An antibody Fv against a Paraburkholderia cytoplasmic protein

A phenylalanine juts from a helix of the target, a cytoplasmic protein from Paraburkholderia, and both chains of the starting antibody rest against it. Every structure here is predicted, and every change in binding is a computational model's judgment rather than a measurement.

Target: MIKDKALALEVCNRMLKINGSLDEAIVFVQAHCSAEELDIFKQAMGEVMYMVFEQALIPIYKQHPDLVPEGQRVSGITD

Starting Fv: VH: QVQLVQSGAEVKKPGASVKVSCKAFGYTFTDFFIHWVRQAPGQGLEWVGWIAPNAGVTNYAQKFQGRVTMTRDTSISTAYMELSRLRSDDTAVYYCARGSFSLWFFDIWGQGTMVTVSS VL: DIQMTQSPSSVSASVGDRVTIACRASESIKFMLNWYQQRPGKAPQLLIYAAKNLESGVPSRFSGSGSGTDFTLTINSLQPEDFATYYCQQHYGSVDTFGGGTKLEIK

Folding the sequences together gives this model.
């Protein structure tokens, strides 16, 4: 995916920040919106967060296994 | 080692309250949701709710709304679940579980806390 | 709430057998279905996430398939350690729900 390890690390950090921001948006919707709105939003963002993990993070982790964050479990990489 | 360690077993009378603790080790506590799941003897798993530890925002299953309170203390990486007005059918093992930051699946589980409600 | 129905509720099988466990959702949950294994007296452990992806350390004899409302967990060539209860769980709705469980027993 990204050959240079230092650049790969920076990309991973940016992708993780994006997923963290999506989690924060879900929390905001729970706190301020209806249960129906939360259902719809969480469903949509869950799909987006999974695609970030599957399409961006996993390919980088396969090339650079030591970039997997400490305390994280990633199938076929950290075991 | 990433793990969740729960408080010990409780025996309560109907009408009382119970508060179970769940202490996190080996990861950044505020990066993940904590879910609570219970299992009555010989029965299946039942989701109780979640707490987002950073903001303290909670979401409860409708069955428990009004009787459950989930809190946390981020300074000691500990989540709590309090269940009030206990009934005999609240007798169960109560688990805490960490949700993956990306996918909301429960990748790390506490050992469980047996709560027995008997007259 | 999204209801999850597992079948069968129990199954007896021998070491080396192939077992298939079904899970049906009351409405589409797309791929947002997880499988857990629970051994007696132990906490559940994540087995499969997002319908088909094996969690870290899970043997390749386990597989998941399906999308929408109908999902299956398959265990090829059962081993002694596979005798446990298996639960499906959806996380598509705002409220997570589990199937009723399938107890896999040695014949």
């Amino acid at each position: 995916m990204i050959k240079d390890k230092a650049l790969a690390l920076e990309v991973c950090n940016r992708m993780l920040k994006i997923n963290g921001s999506l989690d924060e948006a879900i929390v905001f919707v729970q706190a301020h919106c209806s249960a129906e709105e939360l259902d719809i939003f969480k469903q949509a963002m869950g799909e987006v967060m999974y695609m970030v993990f599957e399409q961006a993070l996993i390919p980088i982790y396969k090339q650079h296994p030591d970039l997997v964050p400490e305390g994280q479990r990633v199938s076929g990489i950290t075991d | 080692q990433v793990q969740l360690v729960q408080s010990g077993a409780e025996v309560k009378k109907p009408g009382a309250s119970v508060k179970v603790s769940c202490k996190a080790f080996g990861y950044t506590f505020t990066d993940f949701f904590i879910h609570w799941v219970r299992q009555a003897p010989g029965q299946g798993l039942e989701w109780v709710g979640w707490i987002a530890p950073n903001a303290g925002v909670t979401n409860y299953a409708q069955k428990f709304q009004g009787r459950v309170t989930m809190t946390r203390d981020t300074s000691i990486s500990t989540a709590y679940m309090e269940l009030s007005r206990l009934r005999s059918d609240d007798t169960a093992v109560y688990y805490c579980a960490r949700g993956s930051f990306s996918l909301w699946f429960f990748d790390i589980w506490g050992q469980g806390t047996m709560v027995t409600v008997s007259s | 709430d999204i209801q999850m129905t597992q079948s069968p509720s129990s199954v007896s099988a021998s070491v080396g057998d192939r077992v298939t466990i079904a899970c049906r959702a009351s409405e589409s949950i797309k791929f947002m279905l997880n499988w857990y294994q629970q051994r007696p007296g132990k906490a559940p452990q994540l087995l499969i996430y997002a319908a088909k992806n094996l969690e870290s350390g899970v043997p390749s004899r386990f597989s998941g398939s399906g999308s929408g409302t109908d999902f299956t967990l398959t265990i090829n060539s059962l081993q002694p350690e596979d005798f446990a209860t298996y639960y499906c769980q959806q996380h598509y709705g705002s409220v997570d729900t589990f199937g009723g469980g399938t107890k896999l027993e040695i014949k």

Numbering is sequential along each chain, and residues without a heavy-chain or light-chain label, like that phenylalanine, Phe53, belong to the target. Each variant is made from and compared with the best design so far, the parent sequence.

The first variant, heavy-chain W50L with light-chain F31Y and N53V, is predicted to bind more weakly. In the parent sequence, the tryptophan lies against Gln30, the phenylalanine against Glu47 and Tyr50, and the asparagine hydrogen-bonds to Tyr50. Leucine offers less surface and valine cannot make that bond, but the variant cannot be placed reliably, so these are only possible causes.

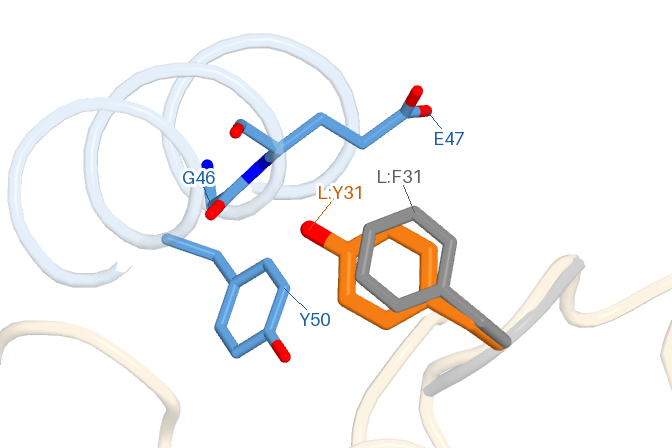
Light-chain F31Y overlaid on the earlier pose, with the old side chain gray, the new one orange, and target Gly46, Glu47 and Tyr50 blue. The close-ups each come from a single predicted structure, whose polar contacts are dashed; the text follows the consensus of the predictions, so the two can differ.

Heavy-chain A52S with light-chain M32R and E55Q is predicted to impair binding. The original alanine grazes Val27, the methionine covers Gly46, and the glutamate meets Arg73. A charged arginine may sit poorly over the bare helix surface at a glycine, though the new pose is too uncertain to tell.

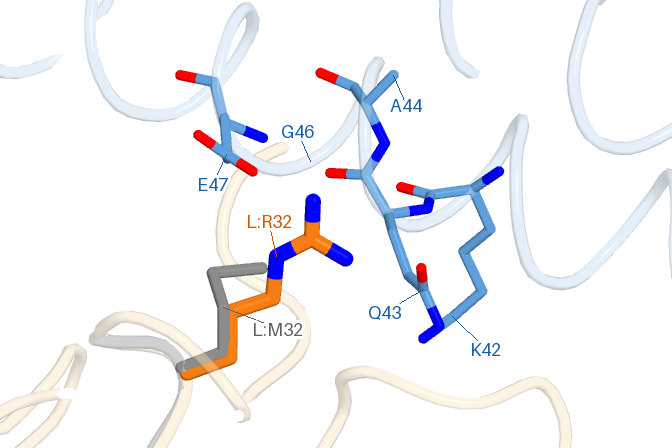
Light-chain M32R overlaid on the earlier pose, beside target Lys42 through Glu47.

With light-chain N53Y and S94A, predicted binding is stronger, and both edits are kept. In CDR-L2, the asparagine's bond to Tyr50 gives way to a tyrosine that lies against Phe53 and hydrogen-bonds to Glu54, plausibly suiting their mixed aromatic and polar surface. In CDR-L3, alanine loses serine's side-chain bond to Asp39 but retains the backbone bond and the contacts with Leu38 and Asp39. Either edit could carry the gain.

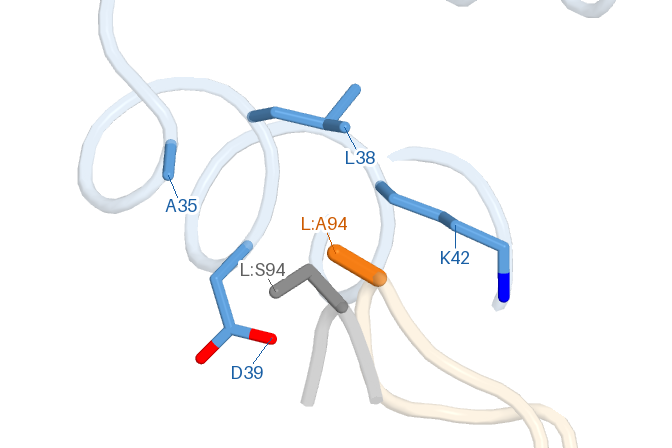
Light-chain S94A beside target Leu38, Asp39 and Lys42.

Next come heavy-chain N54K and S102I with light-chain F31H, a variant that is predicted to bind more tightly and becomes the parent sequence. The CDR-H2 lysine forms a salt bridge with Glu24, where asparagine had no lasting contact. In CDR-H3, serine touched Asn19, whereas isoleucine reaches Leu16, Phe53 and Gln72, probably burying more nonpolar surface. The CDR-L1 histidine keeps phenylalanine's contact with Tyr50. The contributions cannot be separated.

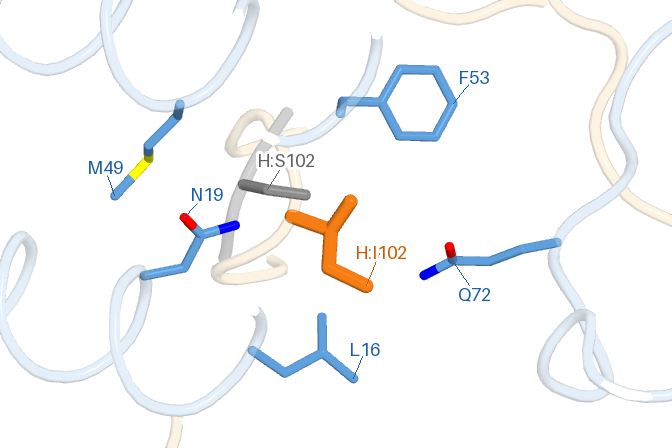
Heavy-chain S102I among target Leu16, Asn19, Phe53 and Gln72.

Pairing heavy-chain F33A with light-chain Y53R makes predicted binding much weaker. Both edits remove rings, one from Asp23 and Val27, the other from Phe53 and Ile58, along with the hydroxyl that bonds to Glu54. Lost packing is a reasonable guess, but there is no dependable pose to check it against.

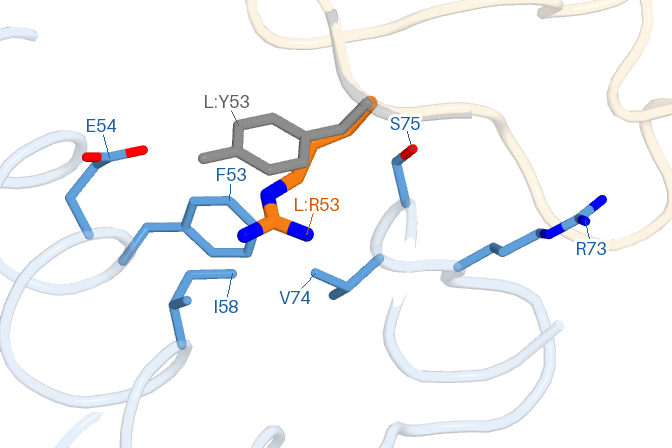
Light-chain Y53R overlaid on the earlier pose, near target Phe53, Glu54 and Ile58.

Heavy-chain F33K with light-chain Y92S is predicted to improve binding, and both edits carry forward. The CDR-H1 lysine trades ring contacts with Asp23 and Val27 for a salt bridge to Asp23, so the adjacent acids Asp23 and Glu24 each have a positive partner. The CDR-L3 tyrosine lay against Gln43 and bonded to Glu47, while serine only brushes the target. Charge pairing may outweigh that loss, although neither edit is tested alone.

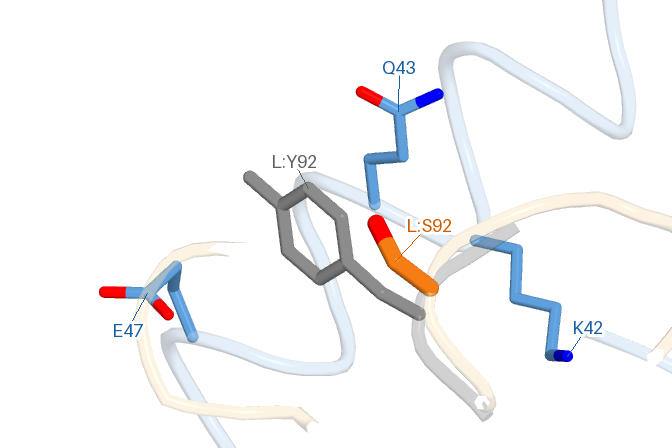
Light-chain Y92S beside target Lys42, Gln43 and Glu47.

The variant with heavy-chain A52Y and I102S is predicted to bind far more weakly. Tyrosine keeps alanine's contact with Val27 and adds a hydrogen bond to Glu24. Serine bonds to Asn19 but gives up Leu16, Phe53 and Gln72, and neighbouring heavy-chain Leu103 leaves Met49. In this combination, polar contacts seem not to repay the lost packing.

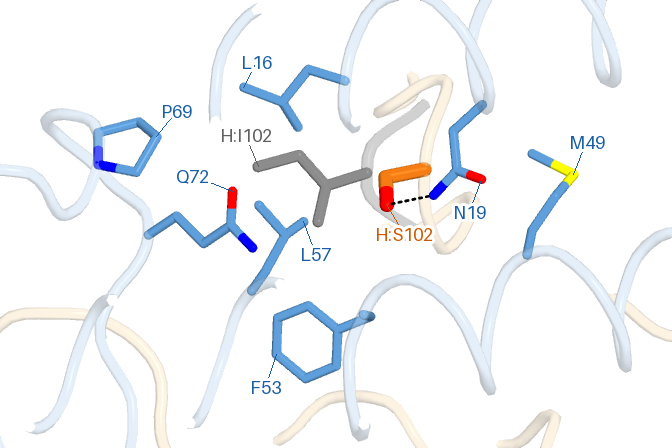
Heavy-chain I102S among target Leu16, Asn19, Met49 and Phe53.

When heavy-chain A52Y and I102S are joined by light-chain H91S, predicted binding is about unchanged from the parent sequence, which stays. The light-chain edit is the only difference from the previous variant, so it makes up considerable ground in this background. Yet histidine and serine form the same backbone bond to Lys42. Heavy-chain Leu103 now holds on to Met49, but the contacts do not really explain the recovery.

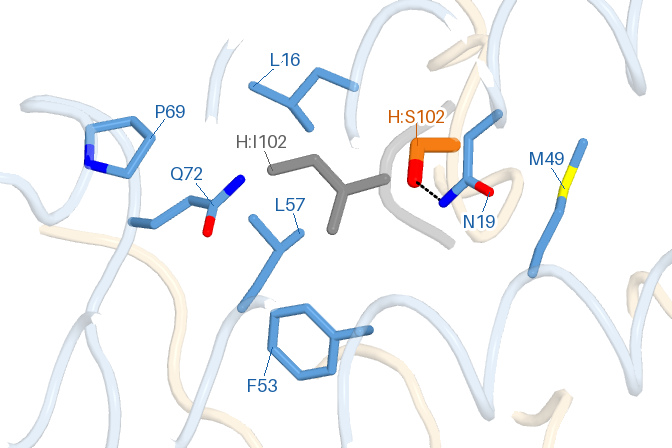
Heavy-chain I102S in this variant, with target Leu16, Asn19, Phe53 and Gln72.

Heavy-chain N59T and I102L with light-chain A94N are predicted to impair binding severely. Threonine turns a touch on Gln30 into a hydrogen bond, and the new asparagine bonds to the backbone of Ala35 and Asp39. Leucine keeps Phe53 but loses Leu16, Gln72 and the backbone bond to Asn19. Since it differs from isoleucine only in branching, shape may matter here as well as hydrophobicity.

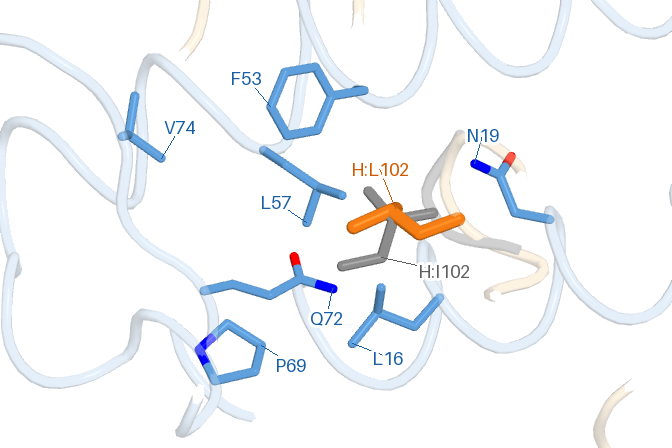
Heavy-chain I102L among target Leu16, Asn19, Phe53 and Gln72.

For light-chain Y49W and G93N, predicted binding is weaker. The framework tryptophan meets Phe53 as tyrosine did, and the asparagine adds contact with Asp39 while preserving the backbone bond to Lys42. However, light-chain Tyr53 comes off Phe53 and heavy-chain Ile102 loses its bond to Asn19, suggesting that the added bulk disturbs the fit elsewhere.

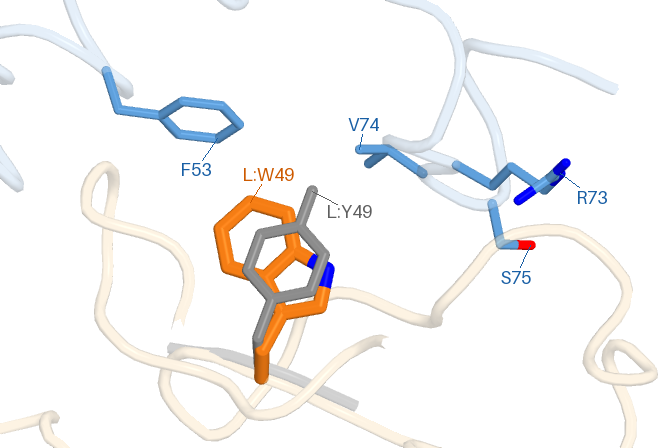
Light-chain Y49W near target Phe53, Arg73, Val74 and Ser75.

A variant carrying light-chain Y49M and A50L is predicted to bind more weakly. Methionine settles on Val74 instead of Phe53, while leucine extends alanine's contact with Tyr50 to include Phe53. An aliphatic neighbour may be a poor substitute for the tyrosine ring against Phe53.

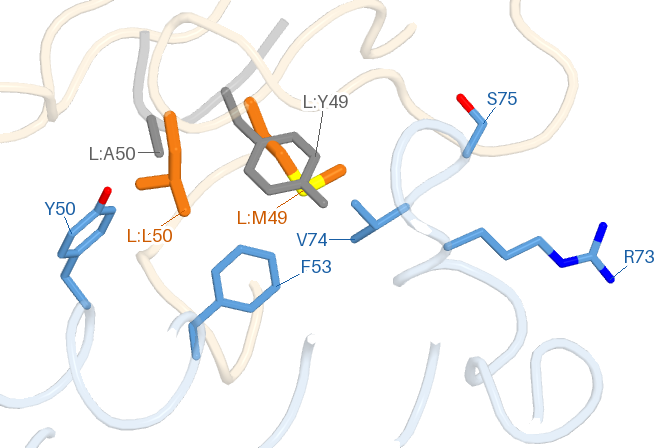
Light-chain Y49M and A50L near target Tyr50, Phe53 and Val74.

Heavy-chain A52Y and S100T together are predicted to impair binding. Tyrosine again reaches Glu24 and Val27, but threonine fails to keep the CDR-H3 serine's hydrogen bond to Gln72, perhaps because its extra methyl reorients the hydroxyl. Heavy-chain Trp50 also parts from Val27, and heavy-chain Leu103 from Met49, so either edit could be responsible.

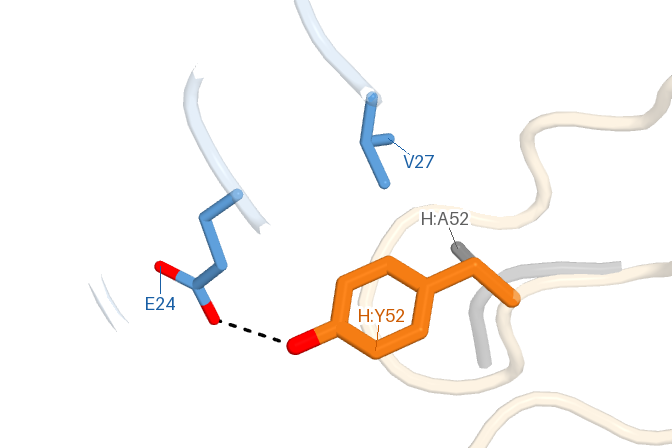
Heavy-chain A52Y beside target Glu24 and Val27.

Combining heavy-chain A52Y and I102S with light-chain M32F gives much weaker predicted binding. The heavy-chain edits again gain a bond to Glu24 and surrender the packing on Leu16, Phe53 and Gln72. Phenylalanine covers Gly46 and Glu47 just as methionine did, apparently offering no compensation, and heavy-chain Leu103 loses Met49.

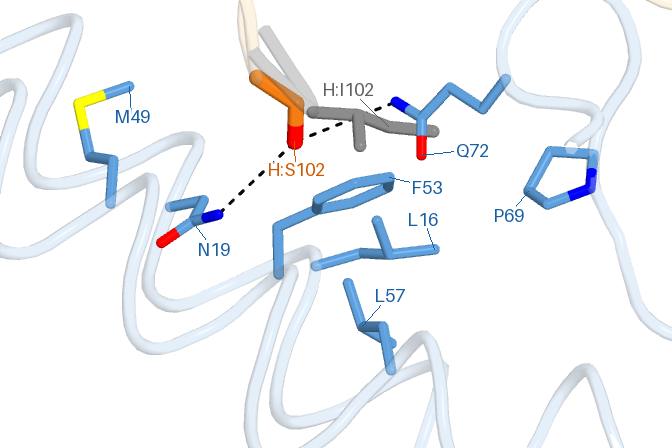
Heavy-chain I102S with target Leu16, Asn19, Met49 and Phe53.

With heavy-chain V57I and R98H, the Fv is predicted to bind far more weakly. Isoleucine touches Val27, Gln30 and Ala31 as valine did, and histidine loses only a glancing contact with Gly71 and Gln72. Elsewhere, light-chain Glu27 approaches the like-charged Asp39, and heavy-chain Ile102 leaves Gln72. These shifts hardly account for so large an effect.

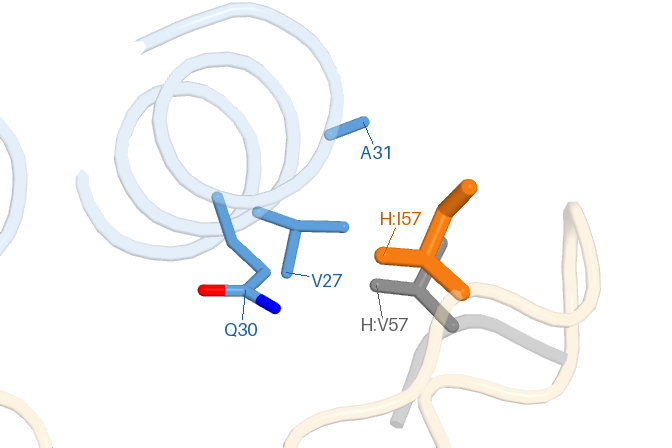
Heavy-chain V57I beside target Val27, Gln30 and Ala31.

Heavy-chain R98L and D107P are predicted to impair binding greatly. Both original residues skim Gly71 and Gln72, whereas leucine rests on Ile77 and proline just reaches it. Heavy-chain Ile102 loses its bond to Asn19, and light-chain Lys52 its salt bridge to Glu54. Arginine and aspartate often pair at the base of CDR-H3, so altered loop support could explain both variants that replace this arginine.

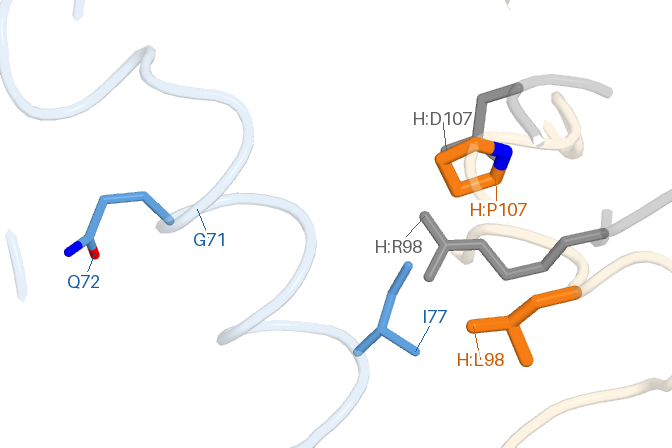
Heavy-chain R98L and D107P near target Gly71, Gln72 and Ile77.

The best design carries heavy-chain F33K, N54K and S102I with light-chain F31H, N53Y, Y92S and S94A. It is predicted to bind far more tightly than the start, with an interface modelled at moderate confidence.

Final Fv: VH: QVQLVQSGAEVKKPGASVKVSCKAFGYTFTDFKIHWVRQAPGQGLEWVGWIAPKAGVTNYAQKFQGRVTMTRDTSISTAYMELSRLRSDDTAVYYCARGSFILWFFDIWGQGTMVTVSS VL: DIQMTQSPSSVSASVGDRVTIACRASESIKHMLNWYQQRPGKAPQLLIYAAKYLESGVPSRFSGSGSGTDFTLTINSLQPEDFATYYCQQHSGAVDTFGGGTKLEIK

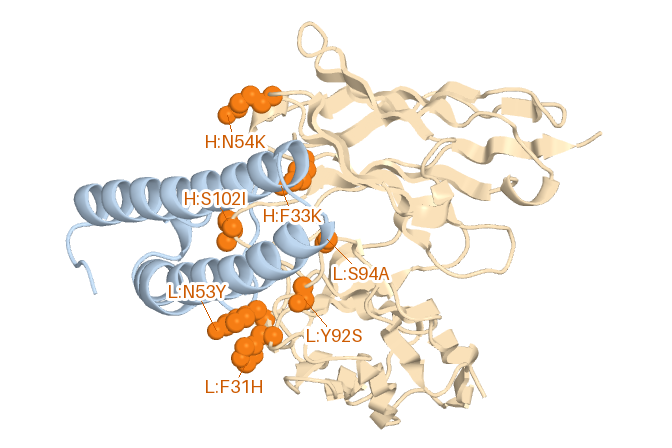
The final complex, with the target pale blue, the antibody pale orange, and side chains that differ from the start as orange spheres.

The predictions favor a closely fitted hydrophobic surround for Phe53: heavy-chain Ile102 reaching across to Leu16, heavy-chain Leu103 also covering Met49 and Tyr50, and light-chain Tyr49 and Tyr53, the latter bonding to Glu54. They favor lysines at heavy-chain positions 33 and 54, opposite Asp23 and Glu24. Around these, heavy-chain Trp50 and Trp104 supply broad packing, heavy-chain Ser100 bonds to Gln72, and the CDR-L3 backbone holds Asp39 and Lys42.

Because the edits come in groups, the cautions are tentative. The predictions lean against replacing light-chain Tyr49, enlarging heavy-chain Ala52, or disturbing heavy-chain Arg98 and Asp107. They also disfavor serine or leucine at heavy-chain position 102, although light-chain H91S offsets the loss in one serine variant. Added hydrogen bonds bring no predicted gain here when the packing around Phe53 and Leu16 is given up.